# Binder design notes: a UspA domain-containing protein from Desulfovibrionaceae

The target is a putative UspA domain-containing protein from Desulfovibrionaceae.

Target sequence: MDPKTILWPTDLSSESIASAPKVMALSQQYNAAVVMLYVAVDLCSYFPAYGNFPSNEVVDHFRLWEIKHARALMEDVCEKDFKACPHLELELANGDPVEEIFKMAARKNADLIVMTATHGRHGKDGPGLGHVAEAVATRGALPVLFVTP

Starting binder sequence: SLKELKKKLNKLMARIMLRFMFFDIEQEIEKYEKIKDKEGFAEELIKLYKEFKKKLEDIKKDLDESGDVEEFFKRFFKLEDKYEKKLEEVKKKN

Every structure and every change in binding described here comes from a structure prediction model's view of the interface; nothing has been measured in the lab.

## Helix 1 beside D76

If D24E is introduced into the binder, binding to the target is predicted to improve. D24 sits in the binder's helix 1, where its negative charge lies near another one, the target's D76. E24 keeps the charge but is one carbon longer. It now hydrogen-bonds to the target's H69 and rests against H69 and L73. The extra length probably lets the acid reach a partner that the shorter side chain misses. This variant becomes the incumbent, so E24 is carried forward.

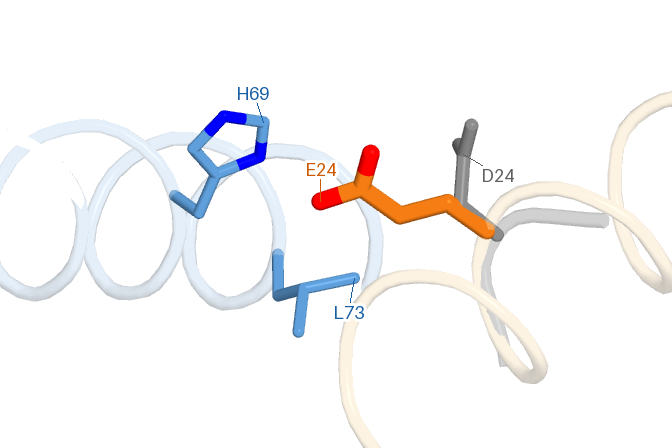
D24E beside the target's H69 and L73, with the old side chain in gray, the new one in orange and the target's residues in blue. The close-ups each come from a single predicted structure, whose polar contacts are dashed; the text follows the consensus of the predictions, so the two can differ.

## From Y46 to W65: both binder helices

What is predicted to happen to binding with L5Q, E80M and E84Q together is that it goes down, by a large margin. In the incumbent, L5 of helix 1 lies against the target's Y46 and P48. E80 of helix 3 hydrogen-bonds to W65 and H69 and also lies against W65, while E84 only comes near K68. For the variant, the model finds no placement it trusts, so there are no new contacts to read. Swapping greasy L5 for a polar side chain and removing the charge of E80 could both hurt, but the variant can't separate them. The incumbent stays.

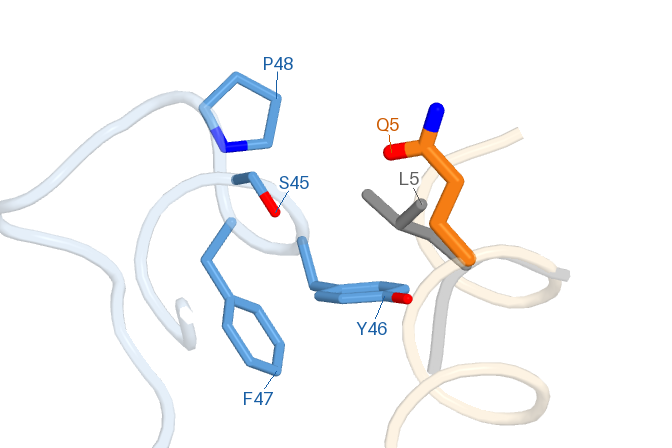
L5Q laid onto the earlier design's pose, near the target's S45, Y46, F47 and P48.

Under L5F, Q27L and F77M, affinity for the target is predicted to go down, again by a large margin. L5 returns here with an aromatic replacement. Q27, further along helix 1, hydrogen-bonds to the target's K80 in the incumbent, and F77 of helix 3 lies against H61 and W65. L27 can't make a side-chain hydrogen bond, and M77 gives up an aromatic ring. Either loss may matter, as may the bulkier F5, but the model again offers no reliable pose and no way to assign blame. The incumbent is unchanged.

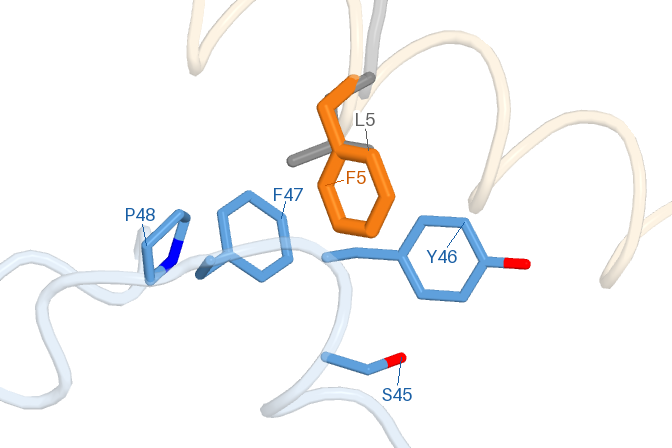
L5F laid onto the earlier design's pose, near the target's S45, Y46, F47 and P48.

The likely effect of E80Q is that binding gets much weaker, by the model's estimate. This variant tests position 80 alone. Q80 is close to E80 in size but carries no charge. It keeps the hydrogen bond to the target's W65, but loses the one to H69 and the contact against W65's side chain. Elsewhere, the bond between the binder's Q27 and the target's K80 disappears too. The negative charge at position 80 therefore seems to matter, beyond the mere ability to hydrogen-bond. E80 stays in the incumbent.

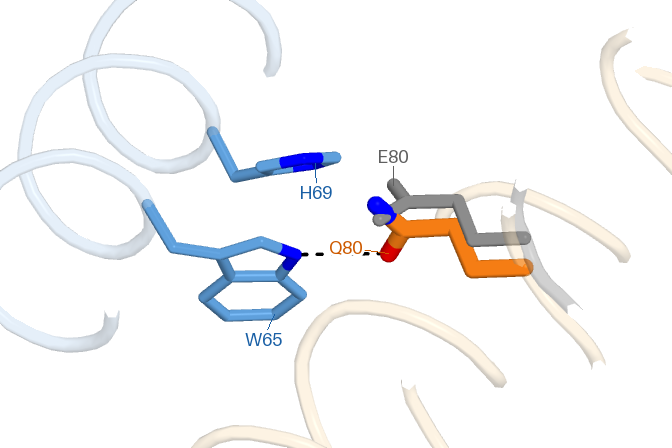
E80Q beside the target's W65 and H69.

## Helix 1 between L12 and L73

If F20I is introduced into the binder, binding to the target is predicted to weaken greatly. F20, in the middle of helix 1, touches the target's L12, Y38, W65, A70 and L73. I20 holds on to W65 and L73 and picks up H69, but lets go of L12, Y38 and A70. The variant also gains contacts elsewhere: L2 against F47, and a salt bridge from E30 to K80. It brings E28 close to D76 as well, which puts two negative charges together. The lost contact with L12 is one plausible part of the cost, and the gains evidently don't make up for it. The incumbent keeps F20.

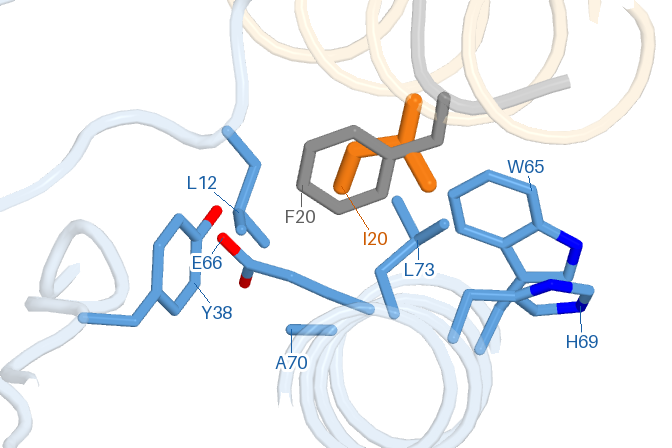
F20I among the target's L12, Y38, W65, E66, H69, A70 and L73.

What is predicted to happen to binding with K8M, R19K and E80R together is that it goes down sharply. K8 is only loosely near the target's Y46 in the incumbent. R19, also in helix 1, does more: its side chain hydrogen-bonds to the backbone of D11 and rests against S13. E80 is the acid that bonds to W65 and H69. The model doesn't arrive at a dependable pose for the variant. Reversing the charge at position 80 is a likely contributor, given how poorly neutral Q80 fares there on its own, but the shares of M8 and K19 remain unknown. The incumbent stands.

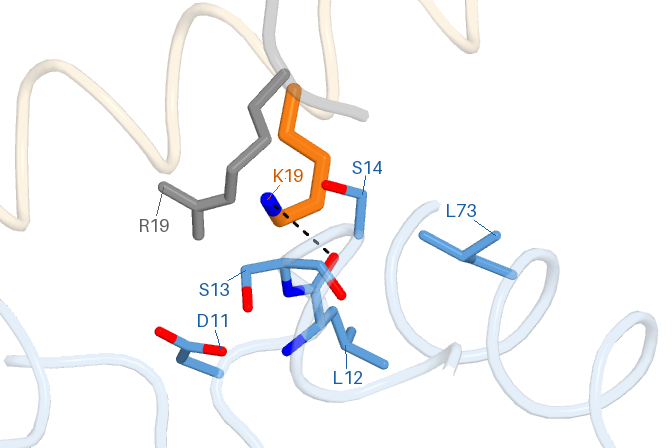
R19K near the target's D11, L12, S13, S14 and L73.

Under F20I, Q27M and F77L, affinity for the target is predicted to go down. I20 again loses L12, Y38 and A70, and this time L73 as well, leaving W65 and H69. M27 trades the hydrogen bond to the target's K80 for contact with D76, and L77 keeps H61 but loses W65. In return, I16 reaches V41 and E66, and E30 forms a salt bridge with K80. The drop is smaller than with F20I alone, so the two companions don't clearly add to the damage, though the contacts don't show why. The incumbent is kept.

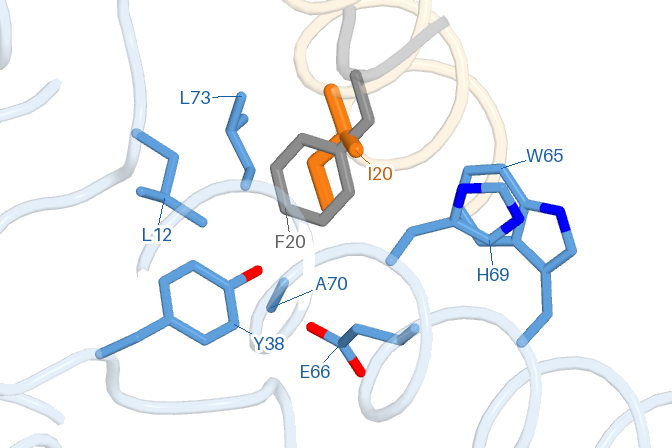
F20I, here combined with Q27M and F77L, among the target's L12, Y38, W65, E66, H69, A70 and L73.

## Helix 1 against the S13 and S14 loop

The likely effect of F23T is that binding gets stronger, according to the model. F23 in helix 1 lies against the target's S14, I17 and L73. T23 is far smaller and gives up I17, but its side chain hydrogen-bonds to the backbone of L12 and S14 while still touching S13 and L73. Nearby, M13 now meets V59, I16 meets V41 and R19 rests against D11. A small side chain with a hydroxyl probably suits this polar stretch better than a large greasy ring. The variant becomes the incumbent, carrying E24 and T23.

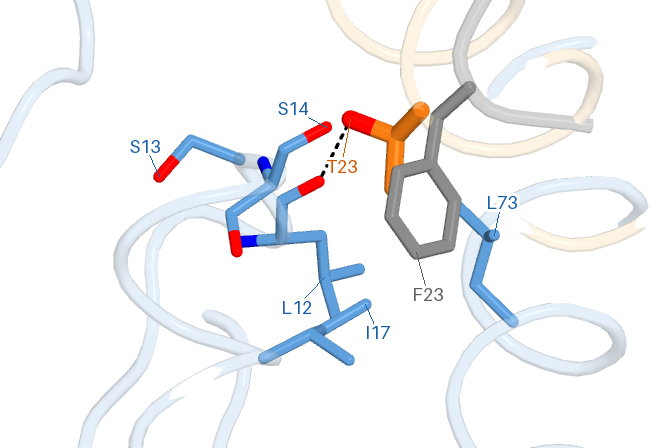
F23T beside the target's L12, S13, S14, I17 and L73.

## The F62 and W65 face, and across to L12

If M17I is introduced into the binder, binding to the target is predicted to weaken. M17 lies in helix 1 against the target's F62 and W65, and I17 touches the same two residues. Both side chains are hydrophobic, so the list of contacts doesn't explain the loss. Isoleucine is branched and less flexible than methionine, which may fit this aromatic pair less well, but that is only a guess. M17 remains in the incumbent.

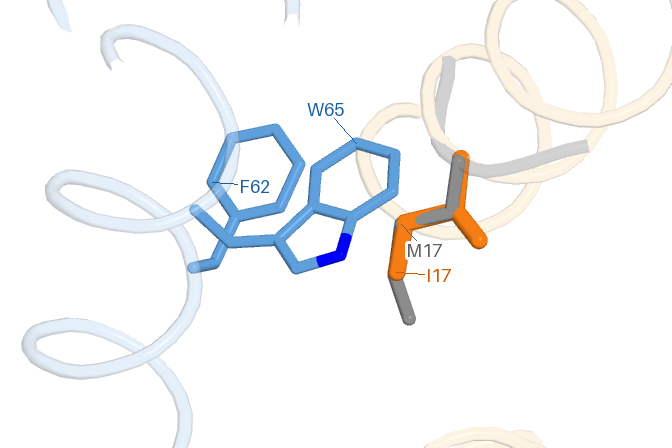
M17I beside the target's F62 and W65.

What is predicted to happen to binding with L12T, F20L and V69A together is that it goes up. The binder's L12 rests against the target's V41 and Y46; T12 drops V41 and hydrogen-bonds to Y46 instead. L20 gives up Y38, H69 and A70 but keeps the target's L12, W65, E66 and L73. V69, in helix 3, has no steady partner, and A69 comes only marginally near F53. Around them, K6 gains A49 and N10 gains F53 and P54, while L9 loses L43 and F47 and M13 loses V59. The new polar contact with Y46 may help, but the three mutations arrive together and none can take the credit. All three enter the incumbent, alongside E24 and T23.

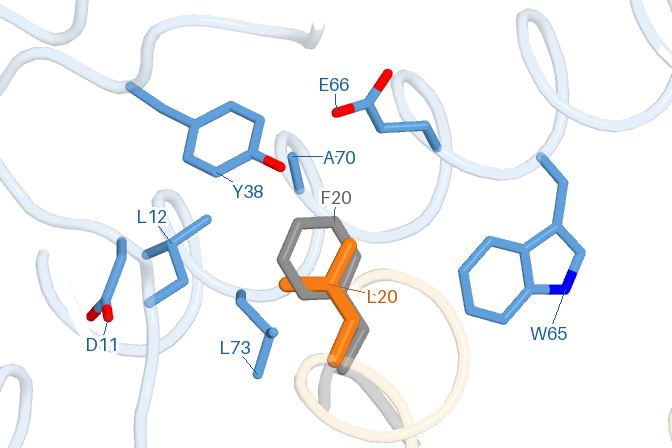
F20L, here combined with L12T and V69A, near the target's D11, L12, Y38, W65, E66, A70 and L73.

## The outer side of helix 1, and helix 3 at F53

Under R15Q, affinity for the target is predicted to hold steady. R15 of helix 1 has no lasting contact with the target. Q15 touches P127, while L20 loses its contact with E66. With so little resting on this side chain to begin with, a neutral result is unsurprising. The incumbent keeps R15.

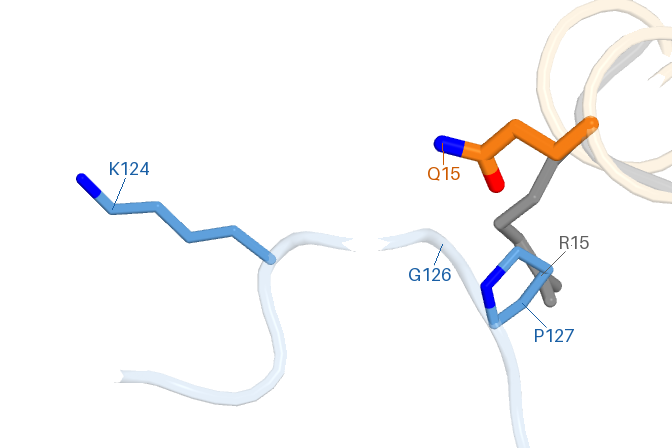
R15Q near the target's K124, G126 and P127.

The likely effect of E70D is that binding gets neither stronger nor weaker, as the model sees it. E70 in helix 3 rests against the target's F53, and the shorter D70 doesn't reach it. L9 loses P54, and N10 loses both F53 and P54. Meanwhile M13 gains V59 and F73 gains V58. These gains and losses may roughly cancel. E70 stays.

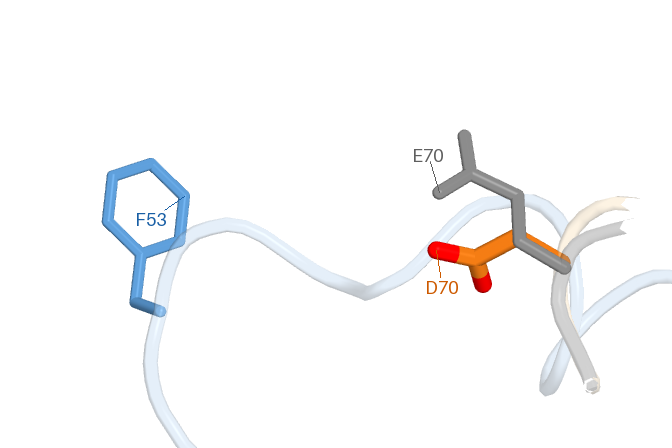
E70D near the target's F53.

## The start of helix 1, from Y46 to P54

If L2M is introduced into the binder, binding to the target is predicted to stay about the same. L2, near the start of helix 1, touches the target's P48 and A49, and M2 touches the same pair. One flexible hydrophobic side chain replaces another, which fits the flat outcome. Small shifts follow elsewhere: M13 gains V59 and F73 gains V58, while K6 loses A49, L9 loses P54 and N10 loses F53. The incumbent keeps L2.

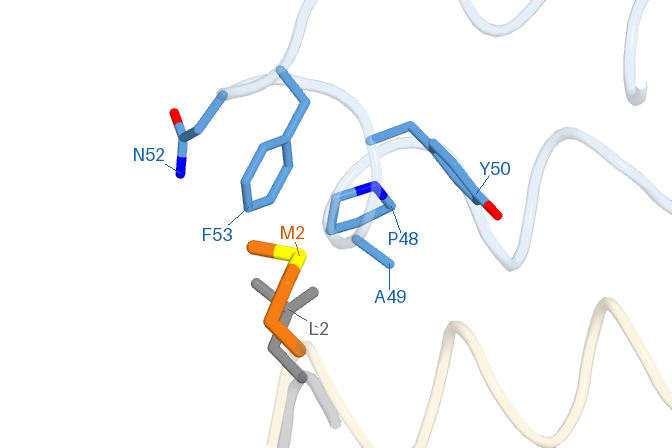
L2M near the target's P48, A49, Y50, N52 and F53.

What is predicted to happen to binding with N10A is that it stays put. N10 of helix 1 lies against the target's F53 and P54, and the smaller A10 is left with only a marginal approach to F53. M13 loses P54 but gains V59, and A69 of helix 3 moves into contact with F53. The asparagine's own contacts appear to be worth little here. N10 is retained.

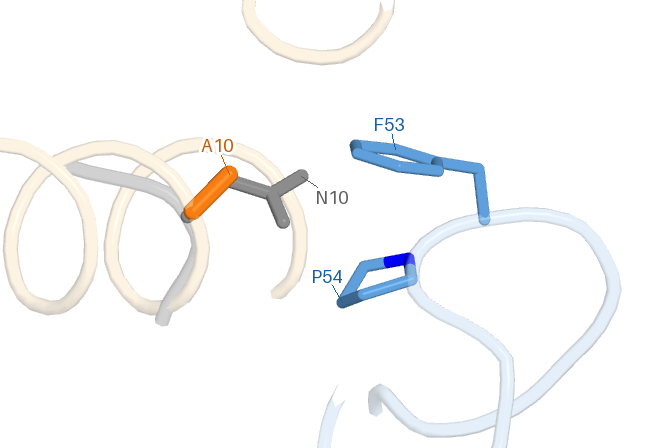
N10A near the target's F53 and P54.

Under K8L, affinity for the target is predicted to hold steady. K8 rests against the target's Y46, and so does L8, without the positive charge. L9 gains F47, M13 gains V59 and F73 gains V58, but L5 loses Y46, K6 loses A49 and N10 loses F53. The charge at position 8 seems not to matter much. The incumbent keeps K8.

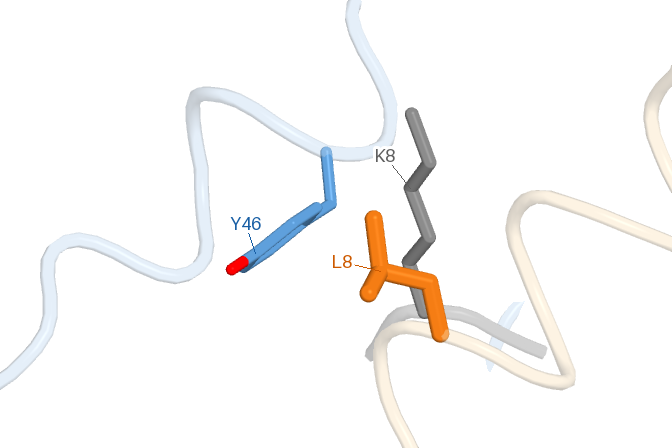
K8L beside the target's Y46.

## Both helices around A49, F53 and V58

The likely effect of K6R, E70K and F73Y together is that binding gets neither stronger nor weaker, on the model's reckoning. R6, in helix 1, exchanges K6's contact with the target's A49 for a side-chain hydrogen bond to the backbone of the same residue. In helix 3, K70 still touches F53 despite its reversed charge. Y73 also keeps F53, adds V58, and hydrogen-bonds to H61 and to the backbone of V58. A69 gains F53, and N10 loses P54. The added polar contacts bring no visible net gain, and the mutations could be offsetting one another. The incumbent is left as it is.

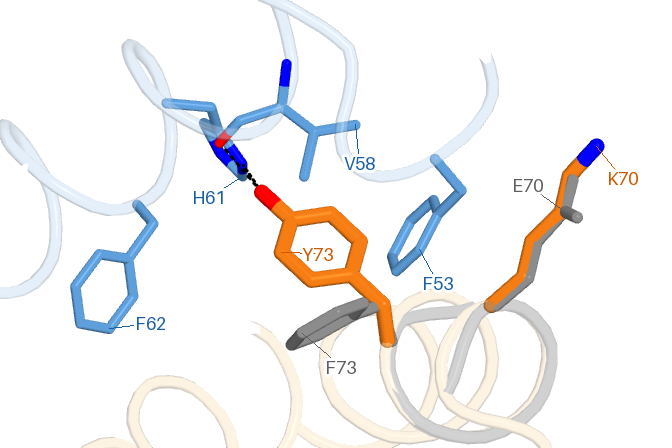
F73Y and E70K near the target's F53, V58, H61 and F62.

## The design that comes out best

The best design overall is the variant that adds L12T, F20L and V69A to D24E and F23T. Its binding is predicted to be far better than that of the starting design, and the model is confident of its interface.

Final binder sequence: SLKELKKKLNKTMARIMLRLMFTEIEQEIEKYEKIKDKEGFAEELIKLYKEFKKKLEDIKKDLDESGDAEEFFKRFFKLEDKYEKKLEEVKKKN

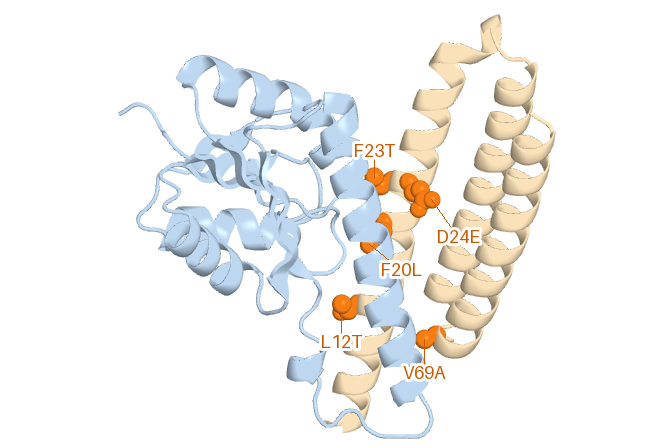
The whole final complex, with the target in pale blue, the binder in pale orange, and the side chains that differ from the start shown as orange spheres.

## What this target wants from a binder

The predictions favor a binder whose helix 1 runs from the target's Y46 to P54 region, past F62 and W65, to S14 and K80, with helix 3 closing over F53, H61 and W65.

Position 80 calls most clearly for a glutamate facing W65 and H69. Glutamine alone costs a great deal, and the variants with methionine or arginine there also do badly, though in company. Along the F62 and W65 face, position 17 favors methionine over isoleucine. Position 20 needs a hydrophobic side chain that keeps hold of the target's L12: phenylalanine does, and leucine does within a successful combination, but isoleucine does not.

Next to S13 and S14, position 23 favors a small side chain with a hydroxyl. Glutamate beats aspartate at position 24, although its contact with H69 is not among those listed for the final design. Threonine at position 12 looks promising for its bond to Y46, but it is untested alone.

L5, R19, Q27 and F77 are best left alone for now. Their replacements appear only in combinations that weaken predicted binding, so the evidence is suggestive at most. Positions 2, 8, 10, 15 and 70 tolerate the single changes tried, which leaves them open for adjusting other properties. Positions 6 and 73 tolerate change too, but only as part of one combination.

The main things to avoid are losing the negative charge at position 80 and placing isoleucine at 17 or 20. It is also unwise to count contacts as if each were a gain, since several variants here pick up new ones with no predicted benefit.